# Shaping a nanobody against a DUF433 protein

The target is a DUF433 domain-containing protein from Acidobacteriota, possibly shown here as a single domain.

Target sequence: MQVRGKNSVRGDSMVNMETIDWSECPLVEVKPGVQSGSPVLRGTRMPVNAIVDNFDYGLSAAEIAEQFEIAPEQVKAILTYAKSHRLAHPAR

Starting nanobody: QVQLVESGGGLVQAGGSLRLSCAASGFIYNIKMMAWYRQAPGKEREWVAAIYKKRGRTRYADSVKGRFTISRDNAKNTVYLQMNSLKPEDTAVYYCNVFVSPSRGNYEEYWGQGTQVTVSA

Predicted complex (target, then binder):
């Protein structure tokens, strides 16, 4: 039975979105044994890449906050960080 | 805990239709999202469609819009993918994905083992 893979699965092949470096985001932590080491909202098990993925699927920040019951300000902060750090994608 | 059983895959000619099912069992969790992904040989897994708990909102990848329809039967904890006008490019292993939140701040993601869809020219 397949339980869980890495959090890098995407449906639309937007590879640049999958390379967001969360290491400098104060709202994000990586803990062994939590989501297979994937970045989560600090103090929770909420994968931050799920927030970004659902935005890419076409949900607004408000819809993500509603559907996943996440504080709207946390959703906005994660999406803002993602937008600015996609431009920080490692150079070739 | 959560078990996902996919079915409905198979071989079909281009232009044909298939209906995939994914039955979720063994949980009483708050299901936030049910989704389908697919992976063709040698390619990365890609998102296909999602359906959300509140108001049954749906979203689709551009490559499948107008051809595929995601739906759910809450009484059976089952998500479906109706695939019409199939193309050889739709050939892939299709995976069911379920995102649950049993309590605030606790989220889990589950995957099925996949079902093969093969579309011949």
């Amino acid at each position: 039975m397949q339980v869980r893979g890495k959090n890098s699965v995407r449906g639309d092949s937007m590879v640049n979105m999958e390379t967001i470096d969360w290491s400098e985001c104060p709202l994000v932590e990586v803990k062994p044994g939590v989501q297979s080491g994937s970045p989560v909202l600090r103090g929770t098990r909420m994968p931050v890449n799920a927030i970004v993925d659902n935005f890419d699927y076409g949900l607004s920040a408000a819809e993500i906050a509603e559907q996943f019951e996440i504080a709207p300000e946390q959703v906005k902060a994660i999406l803002t960080y993602a937008k600015s750090h996609r431009l920080a994608h490692p150079a070739r | 805990q959560v078990q996902l059983v996919e079915s409905g895959g198979g071989l079909v000619q281009a232009g044909g239709s298939l209906r995939l099912s994914c039955a979720a069992s063994g949980f009483i969790y708050n299901i936030k999202m049910m989704a389908w992904y697919r992976q063709a040989p040698g390619k990365e897994r890609e998102w296909v469609a999602a359906i959300y708990k509140k108001r049954g909102r749906t979203r689709y990848a551009d490559s499948v819009k107008g051809r595929f329809t995601i739906s759910r039967d809450n009484a059976k904890n089952t998500v479906y993918l109706q695939m019409n006008s199939l193309k050889p490019e739709d050939t892939a292993v299709y995976y069911c994905n379920v995102f649950v939140s049993p309590s605030r701040g606790n989220y889990e993601e589950y995957w099925g083992q996949g079902t093969q869809v093969t579309v011949s020219a």

Numbering runs sequentially along each chain, not by an antibody scheme. Every structure and every effect on binding here comes from computation, not experiment.

The site spans helices and loops. It offers nonpolar surface at the target's M46, P47, A50, L59 and F68, polar groups at N54, Y57 and Q67, and acids at E63, E66 and E69. Each trial makes two swaps in the working design, the best nanobody so far.

## M33H and G105E

The first trial swaps M to H at position 33 in CDR1 and G to E at position 105 in CDR3. M33 rests on the target's F68, and G105 makes a backbone hydrogen bond with its R45. Does this make a weaker binder?

Yes, a far weaker one is predicted. H33 still meets F68, and E105 keeps the backbone bond while adding contact with the target's T44. The contacts do not explain the drop, though added polarity beside nonpolar surface may be costly.

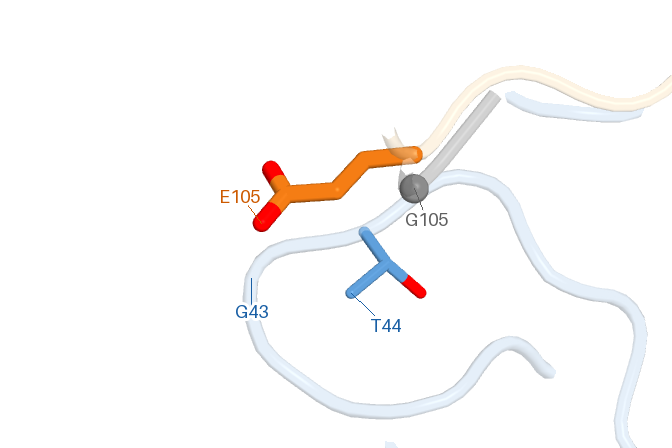
G105E near the target's G43 and T44, with the old side chain gray, the new one orange and target residues blue. Only one of the repeated predictions is pictured each time, with dashes for its possible hydrogen bonds; only those that persist from model to model count as bonds in the text.

## K54L and Y107F

Next come K to L at position 54 in CDR2 and Y to F at position 107 in CDR3. K54 lies against the target's E66 and Q67, hydrogen-bonds to both and forms a salt bridge with E69. Y107 touches the target's M46 and bonds to Q35 and the F68 backbone. Would the grip tighten or loosen?

It tightens in the model, and this becomes the working design. L54 keeps the packing and its backbone bond to Q67, giving up the other polar links. F107 keeps the Q35 bond and lies against R45, M46 and F68. Nonpolar packing may repay the lost bonds, but neither swap can claim the gain alone.

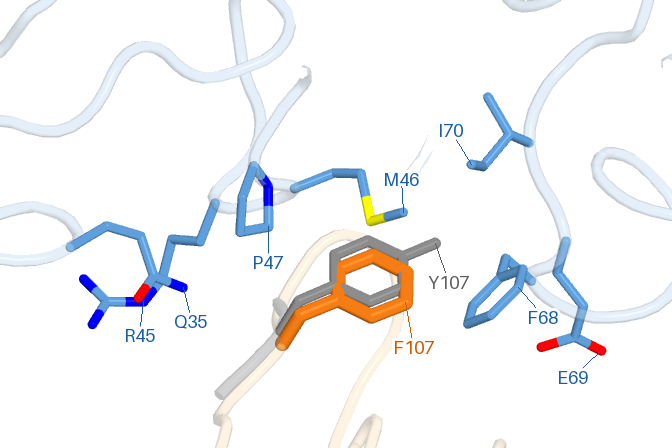
Y107F among the target's Q35, R45, M46, P47 and F68.

## K32R and F99Y

This trial swaps K to R at position 32 in CDR1 and F to Y at position 99 in CDR3. K32 leans on the target's F68 and pairs with E69, while F99 covers its M46, P47, A50 and F68. Is the pair worth keeping?

It seems optional: predicted binding is about the same, so the working design stays. The pose shifts. R32 keeps the salt bridge and adds a bond to the target's Q67 backbone, while Y99 retains only A50. Gains and losses may cancel.

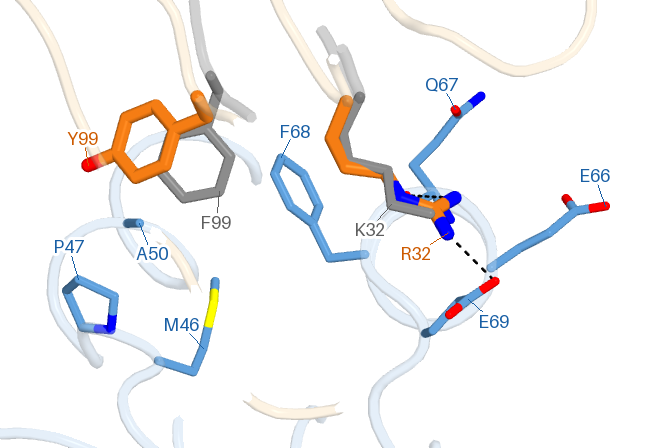
K32R and F99Y with the target's M46, P47, A50, Q67, F68 and E69.

## K32N and R59Y

Here the swaps are K to N at position 32 and R to Y at position 59 in CDR2. K32 meets the target's F68 and E69. R59 lies along the target's Y57, G58 and L59, bonding to G58 and pairing with E63. Is complex formation favored or disfavored?

Strongly disfavored, by prediction. N32 bonds to the Q67 backbone and Y59 to E63, but both salt bridges vanish. As the pose shifts, the binder's M33 leaves F68 and its F99 leaves M46. Losing the charge at 32 or fitting a rigid ring at 59 could be responsible.

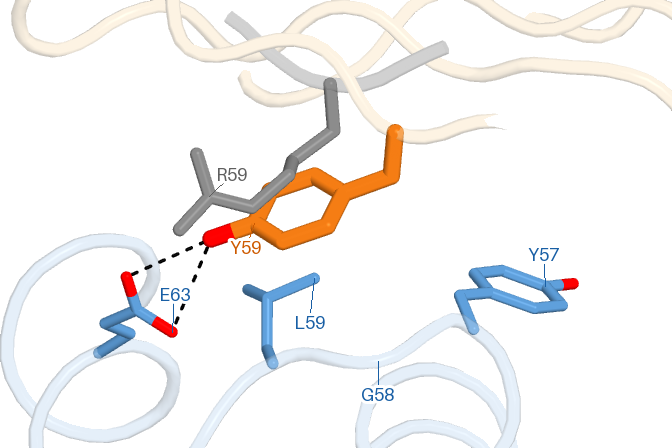
R59Y beside the target's Y57, G58, L59 and E63.

## Y52L and N106E

Now take Y to L at position 52 in CDR2 and N to E at position 106 in CDR3. Y52 hydrogen-bonds to the target's N54 and nestles among L59, Q67 and F68. N106 touches and bonds to the target's R45. Does the variant bind more or less avidly?

Far less avidly, the model suggests, and it cannot place the binder reliably. Leucine lacks tyrosine's ring and hydroxyl, a plausible cause, although E106 may contribute.

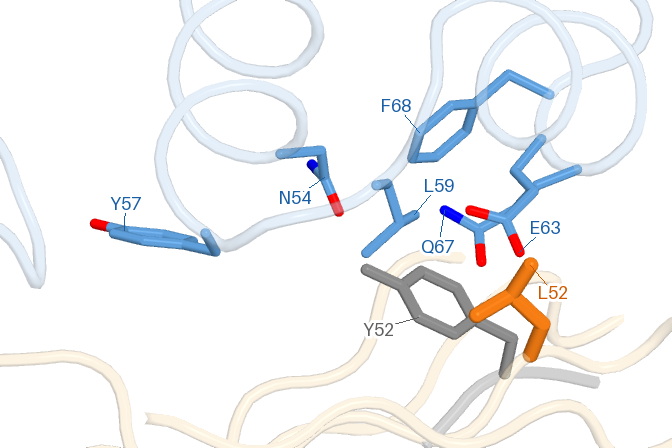
Y52L with the target's N54, Y57, L59, Q67 and F68.

## Y52W and L54F

The swaps are Y to W at position 52 and L to F at position 54. Y52 sits among the target's N54, L59, Q67 and F68, and L54 rests on its E66 and Q67. Does binding go down?

Yes, predicted binding falls steeply. W52 still bonds to the target's N54 and reaches Y57, but loses F68, while F54 stops packing against Q67. The shifted binder gains contacts elsewhere, yet its M33 leaves F68 and its F99 leaves M46 and P47. The larger rings may lever it off this nonpolar patch.

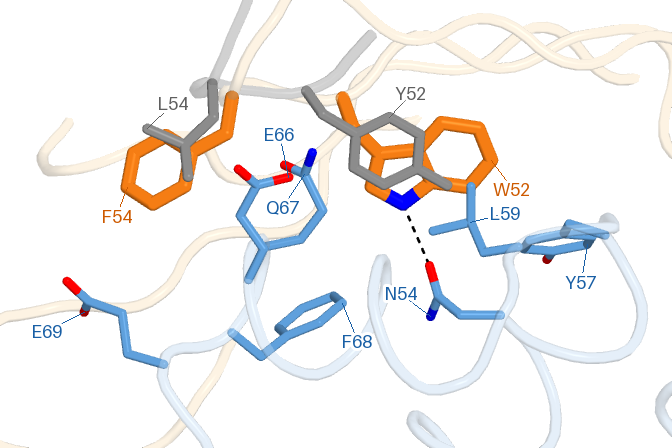
Y52W and L54F with the target's N54, Y57, L59, E66, Q67 and F68.

## Y52F and N106Q

This trial makes two conservative swaps, Y to F at position 52 and N to Q at position 106. The old side chains hydrogen-bond to the target's N54 and R45, respectively. Is the result a weaker binder?

Yes, much weaker by prediction, with no dependable pose. Phenylalanine keeps the ring but cannot make the hydroxyl's bond, and glutamine holds its amide one carbon farther out. Either small difference could matter.

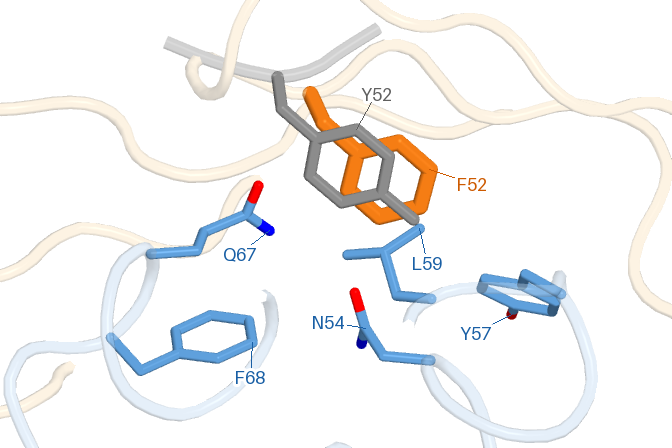
Y52F with the target's N54, Y57, L59, Q67 and F68.

## R55G and E109D

Next are R to G at position 55 in CDR2 and E to D at position 109 in CDR3. R55 forms a salt bridge with the target's E66, whereas E109 has no lasting contact. Would the grip tighten or loosen?

It loosens greatly in the model, and no trustworthy pose emerges. Glycine removes a charge partner and makes the loop more flexible, so it is the likelier cause, though an indirect effect of D109 remains possible.

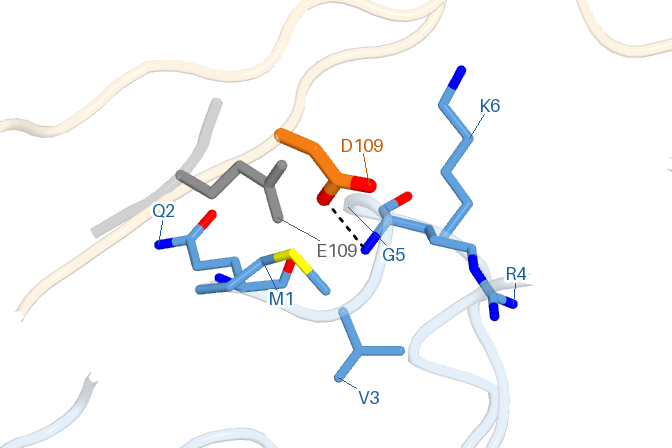
E109D with the target's N-terminal residues M1 to K6.

## K32D and M33S

Both swaps fall in CDR1: K to D at position 32 and M to S at position 33. Both old residues touch the target's F68, and K32 also pairs with E69. Should these go forward?

No, they are predicted to undermine binding severely, leaving the pose uncertain. Aspartate probably repels E69, and serine offers little surface to cover F68.

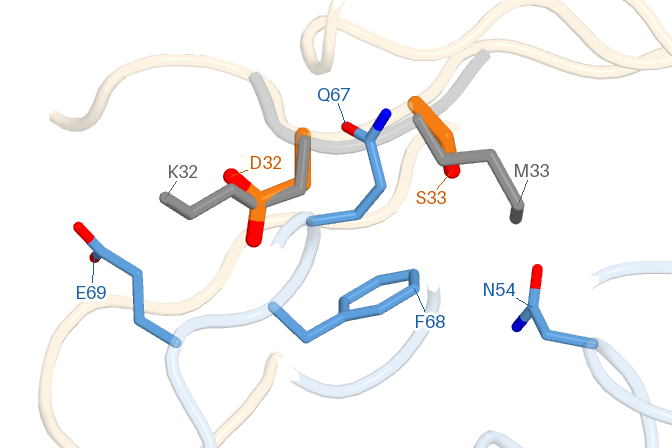
K32D and M33S laid onto the earlier design's pose, near the target's N54, Q67, F68 and E69.

## R59V and G105Y

Here the swaps are R to V at position 59 and G to Y at position 105. R59 spans the target's Y57 to L59 and pairs with E63, while G105 offers only its backbone bond to the target's R45. Is complex formation favored or disfavored?

Favored, by prediction, and this becomes the working design. V59 touches only Y57. Y105 settles against the target's L41, T44, I70 and Q74, hydrogen-bonds to Q74 and the A71 backbone, and pairs its own backbone with R45 and M46. The pose shifts, bringing the binder's R104 to the E69 backbone and taking its F99 off M46. The newly covered surface plausibly outweighs the lost salt bridge, although neither swap is tested alone.

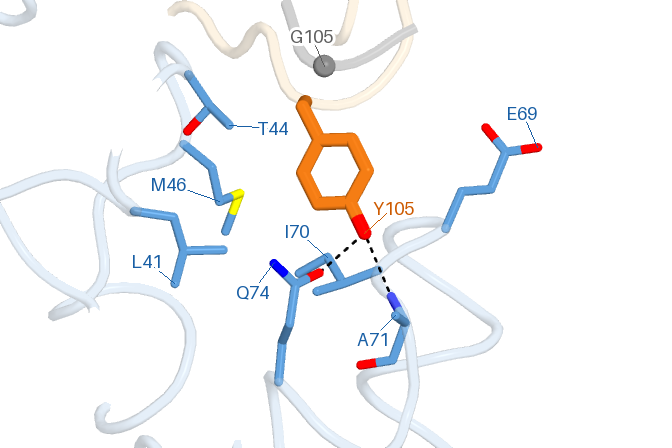
G105Y among the target's L41, T44, M46, I70, A71 and Q74.

## Y52I and R55N

This trial swaps Y to I at position 52 and R to N at position 55. Y52 bonds to the target's N54 and packs near F68, and R55 pairs with its E66. Does the variant bind more or less avidly?

Far less avidly in the prediction, with no convincing placement. Isoleucine supplies neither ring nor hydroxyl, and asparagine has no charge, so two anchors may go at once.

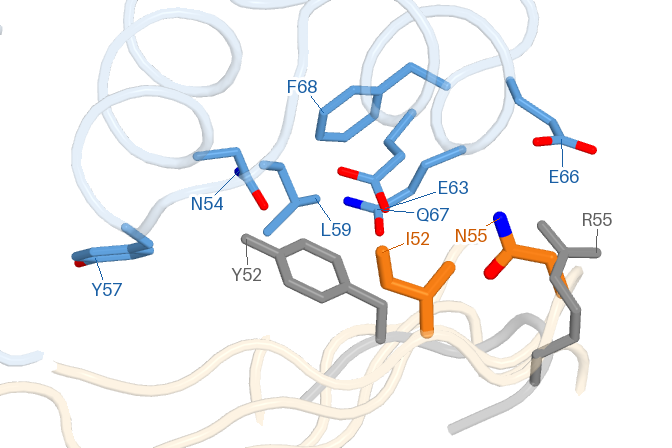
Y52I and R55N with the target's N54, L59, E66, Q67 and F68.

## R104P and F107Y

The swaps, both in CDR3, are R to P at position 104 and F to Y at position 107. R104 bonds to the target's E69 backbone. F107 now covers the target's M46, P47 and F68 and bonds to Q35. Does binding go down?

No, predicted binding stays about level, and the working design stands. P104 makes no consistent contact. Y107 loses P47 but adds bonds to the R45 and F68 backbones, which may compensate.

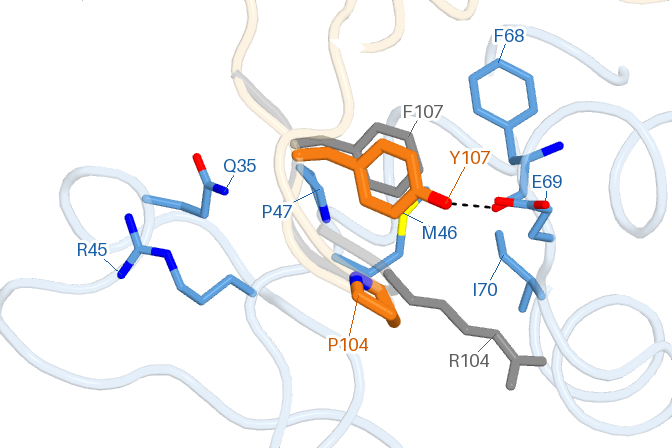
F107Y and R104P with the target's Q35, R45, M46, P47, F68 and E69.

## K53I and F107W

Next come K to I at position 53 in CDR2 and F to W at position 107. K53 only grazes the target's Q67, while F107 lies on its M46, P47 and F68. Does this make a weaker binder?

Yes, far weaker by prediction. I53 still just brushes Q67, and W107 extends to the target's A50 and I70. But the pose shifts, breaking the binder's links from L54 to the target's Q67 backbone bond partner, V59 to Y57 and R104 to E69. The bulkier ring may gain local contact at the expense of the overall fit.

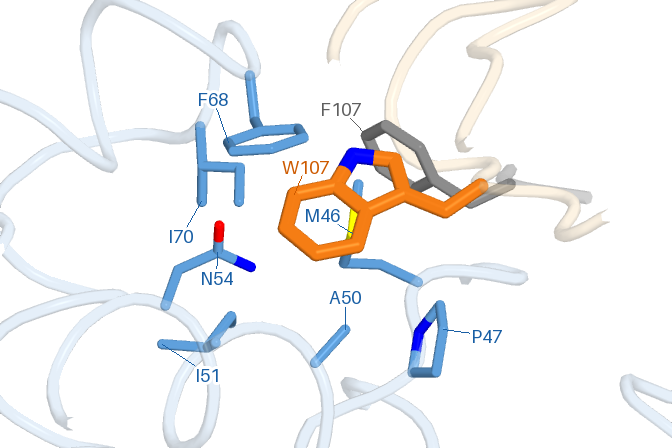
F107W among the target's M46, P47, A50, F68 and I70.

## Y52L and R57N

Both swaps lie in CDR2: Y to L at position 52 and R to N at position 57. Y52 bonds to the target's N54, R57 pairs with its E63, and both touch its L59. Would the grip tighten or loosen?

The modelled grip loosens sharply, and the pose is unresolved. Leucine at 52 accompanies this outcome again with a different partner swap, which points toward the missing tyrosine. Losing the charge at 57 may add to it.

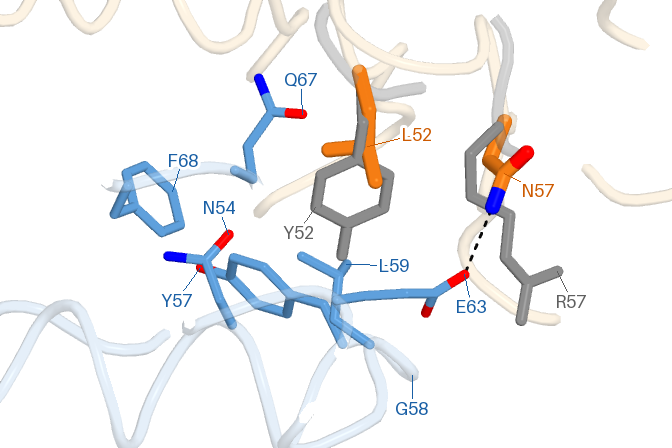
Y52L and R57N with the target's N54, Y57, L59, E63, Q67 and F68.

## L54K and F107W

Now take L to K at position 54 and F to W at position 107. L54 rests on the target's E66 and Q67, and F107 on its M46, P47 and F68. Is the pair worth keeping?

No, it is predicted to weaken binding. K54 regains its bond to the E66 backbone and its salt bridge with E69. W107 keeps phenylalanine's partners, and in the shifted pose the binder's Y105 also packs against M46. These contacts do not explain the decline, though tryptophan's bulk is again a suspect.

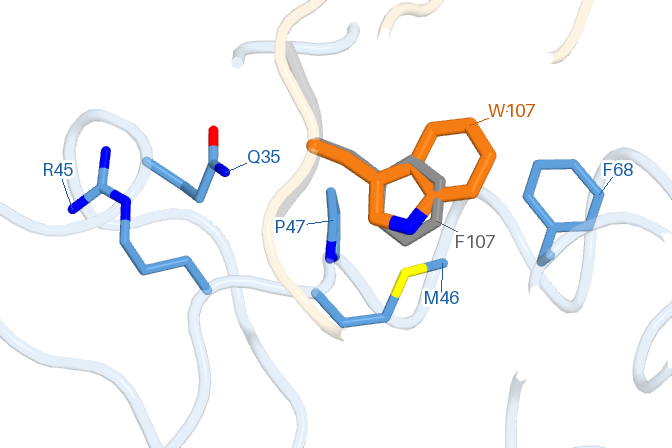
F107W with the target's Q35, R45, M46, P47 and F68.

## Y52G and K53A

This trial swaps Y to G at position 52 and K to A at position 53. Y52 fills the space among the target's N54, L59, Q67 and F68, while K53 scarcely reaches Q67. Is complex formation favored or disfavored?

Heavily disfavored in the model, which finds no reliable pose. Since K53 touches so little, the gap left by tyrosine is the likelier cause.

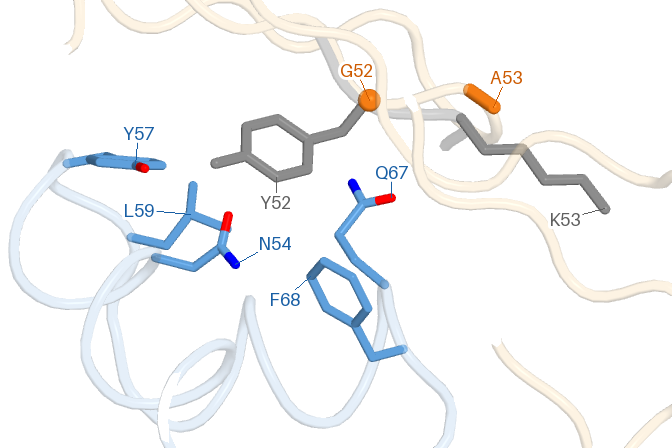
Y52G and K53A laid onto the earlier design's pose, near the target's N54, L59, Q67 and F68.

## R57I and F107Y

Here the swaps are R to I at position 57 and F to Y at position 107. R57 touches the target's L59 and pairs with E63, and F107 covers its M46, P47 and F68. Does the variant bind more or less avidly?

Less avidly, by prediction. I57 touches E63 without balancing its charge, and Y107 loses P47. The pose shifts: the binder's K32 gains bonds to Q67, but Y52 leaves F68, and Y105 loses L41 and its M46 backbone bond. Y107 appeared earlier without a net penalty, so the lost salt bridge is the stronger suspect.

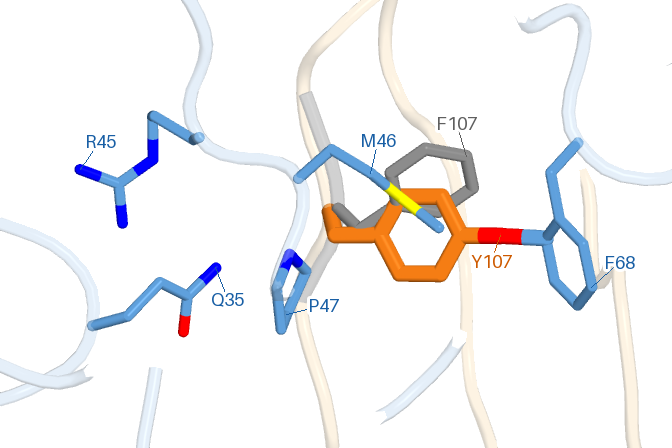
F107Y with the target's Q35, R45, M46, P47 and F68.

## What this target wants from a binder

The best design comes from the second and tenth trials and carries K54L, R59V, G105Y and Y107F. It is predicted to bind better than the starting nanobody, with a confidently modelled interface.

Final sequence: QVQLVESGGGLVQAGGSLRLSCAASGFIYNIKMMAWYRQAPGKEREWVAAIYKLRGRTVYADSVKGRFTISRDNAKNTVYLQMNSLKPEDTAVYYCNVFVSPSRYNFEEYWGQGTQVTVSA

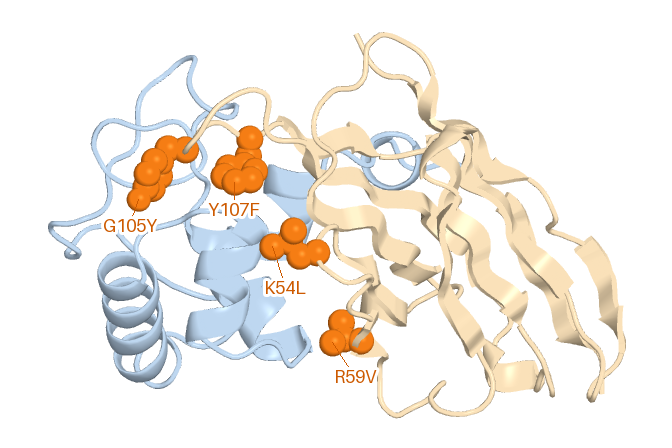
The whole final complex, with the target pale blue, the binder pale orange and side chains that differ from the start as orange spheres.

The predictions favor tyrosine at binder position 52, bonding to the target's N54 and packing among L59, Q67 and F68. Every variant replacing it fares far worse. They also favor tyrosine at 105, reaching the target's L41, T44, I70 and Q74, and phenylalanine at 107 over M46, P47 and F68, where tyrosine may be tolerated.

Around this aromatic core, the models prefer positive side chains at binder positions 32, 55 and 57, facing the target's E69, E66 and E63. Compact nonpolar residues suit 54 and 59, so not every salt bridge is needed. The binder's N106 holds the target's R45, its F99 touches A50, and its framework Y37 and W47 meet the target's Y57.

The predictions argue against removing those three positive charges, placing tryptophan at 52 or 107, and introducing polar residues at 33 or an acid at 105. Because every trial changes two positions, these preferences remain inferences. Throughout, added contacts seem to help only when the rest of the interface stays well seated.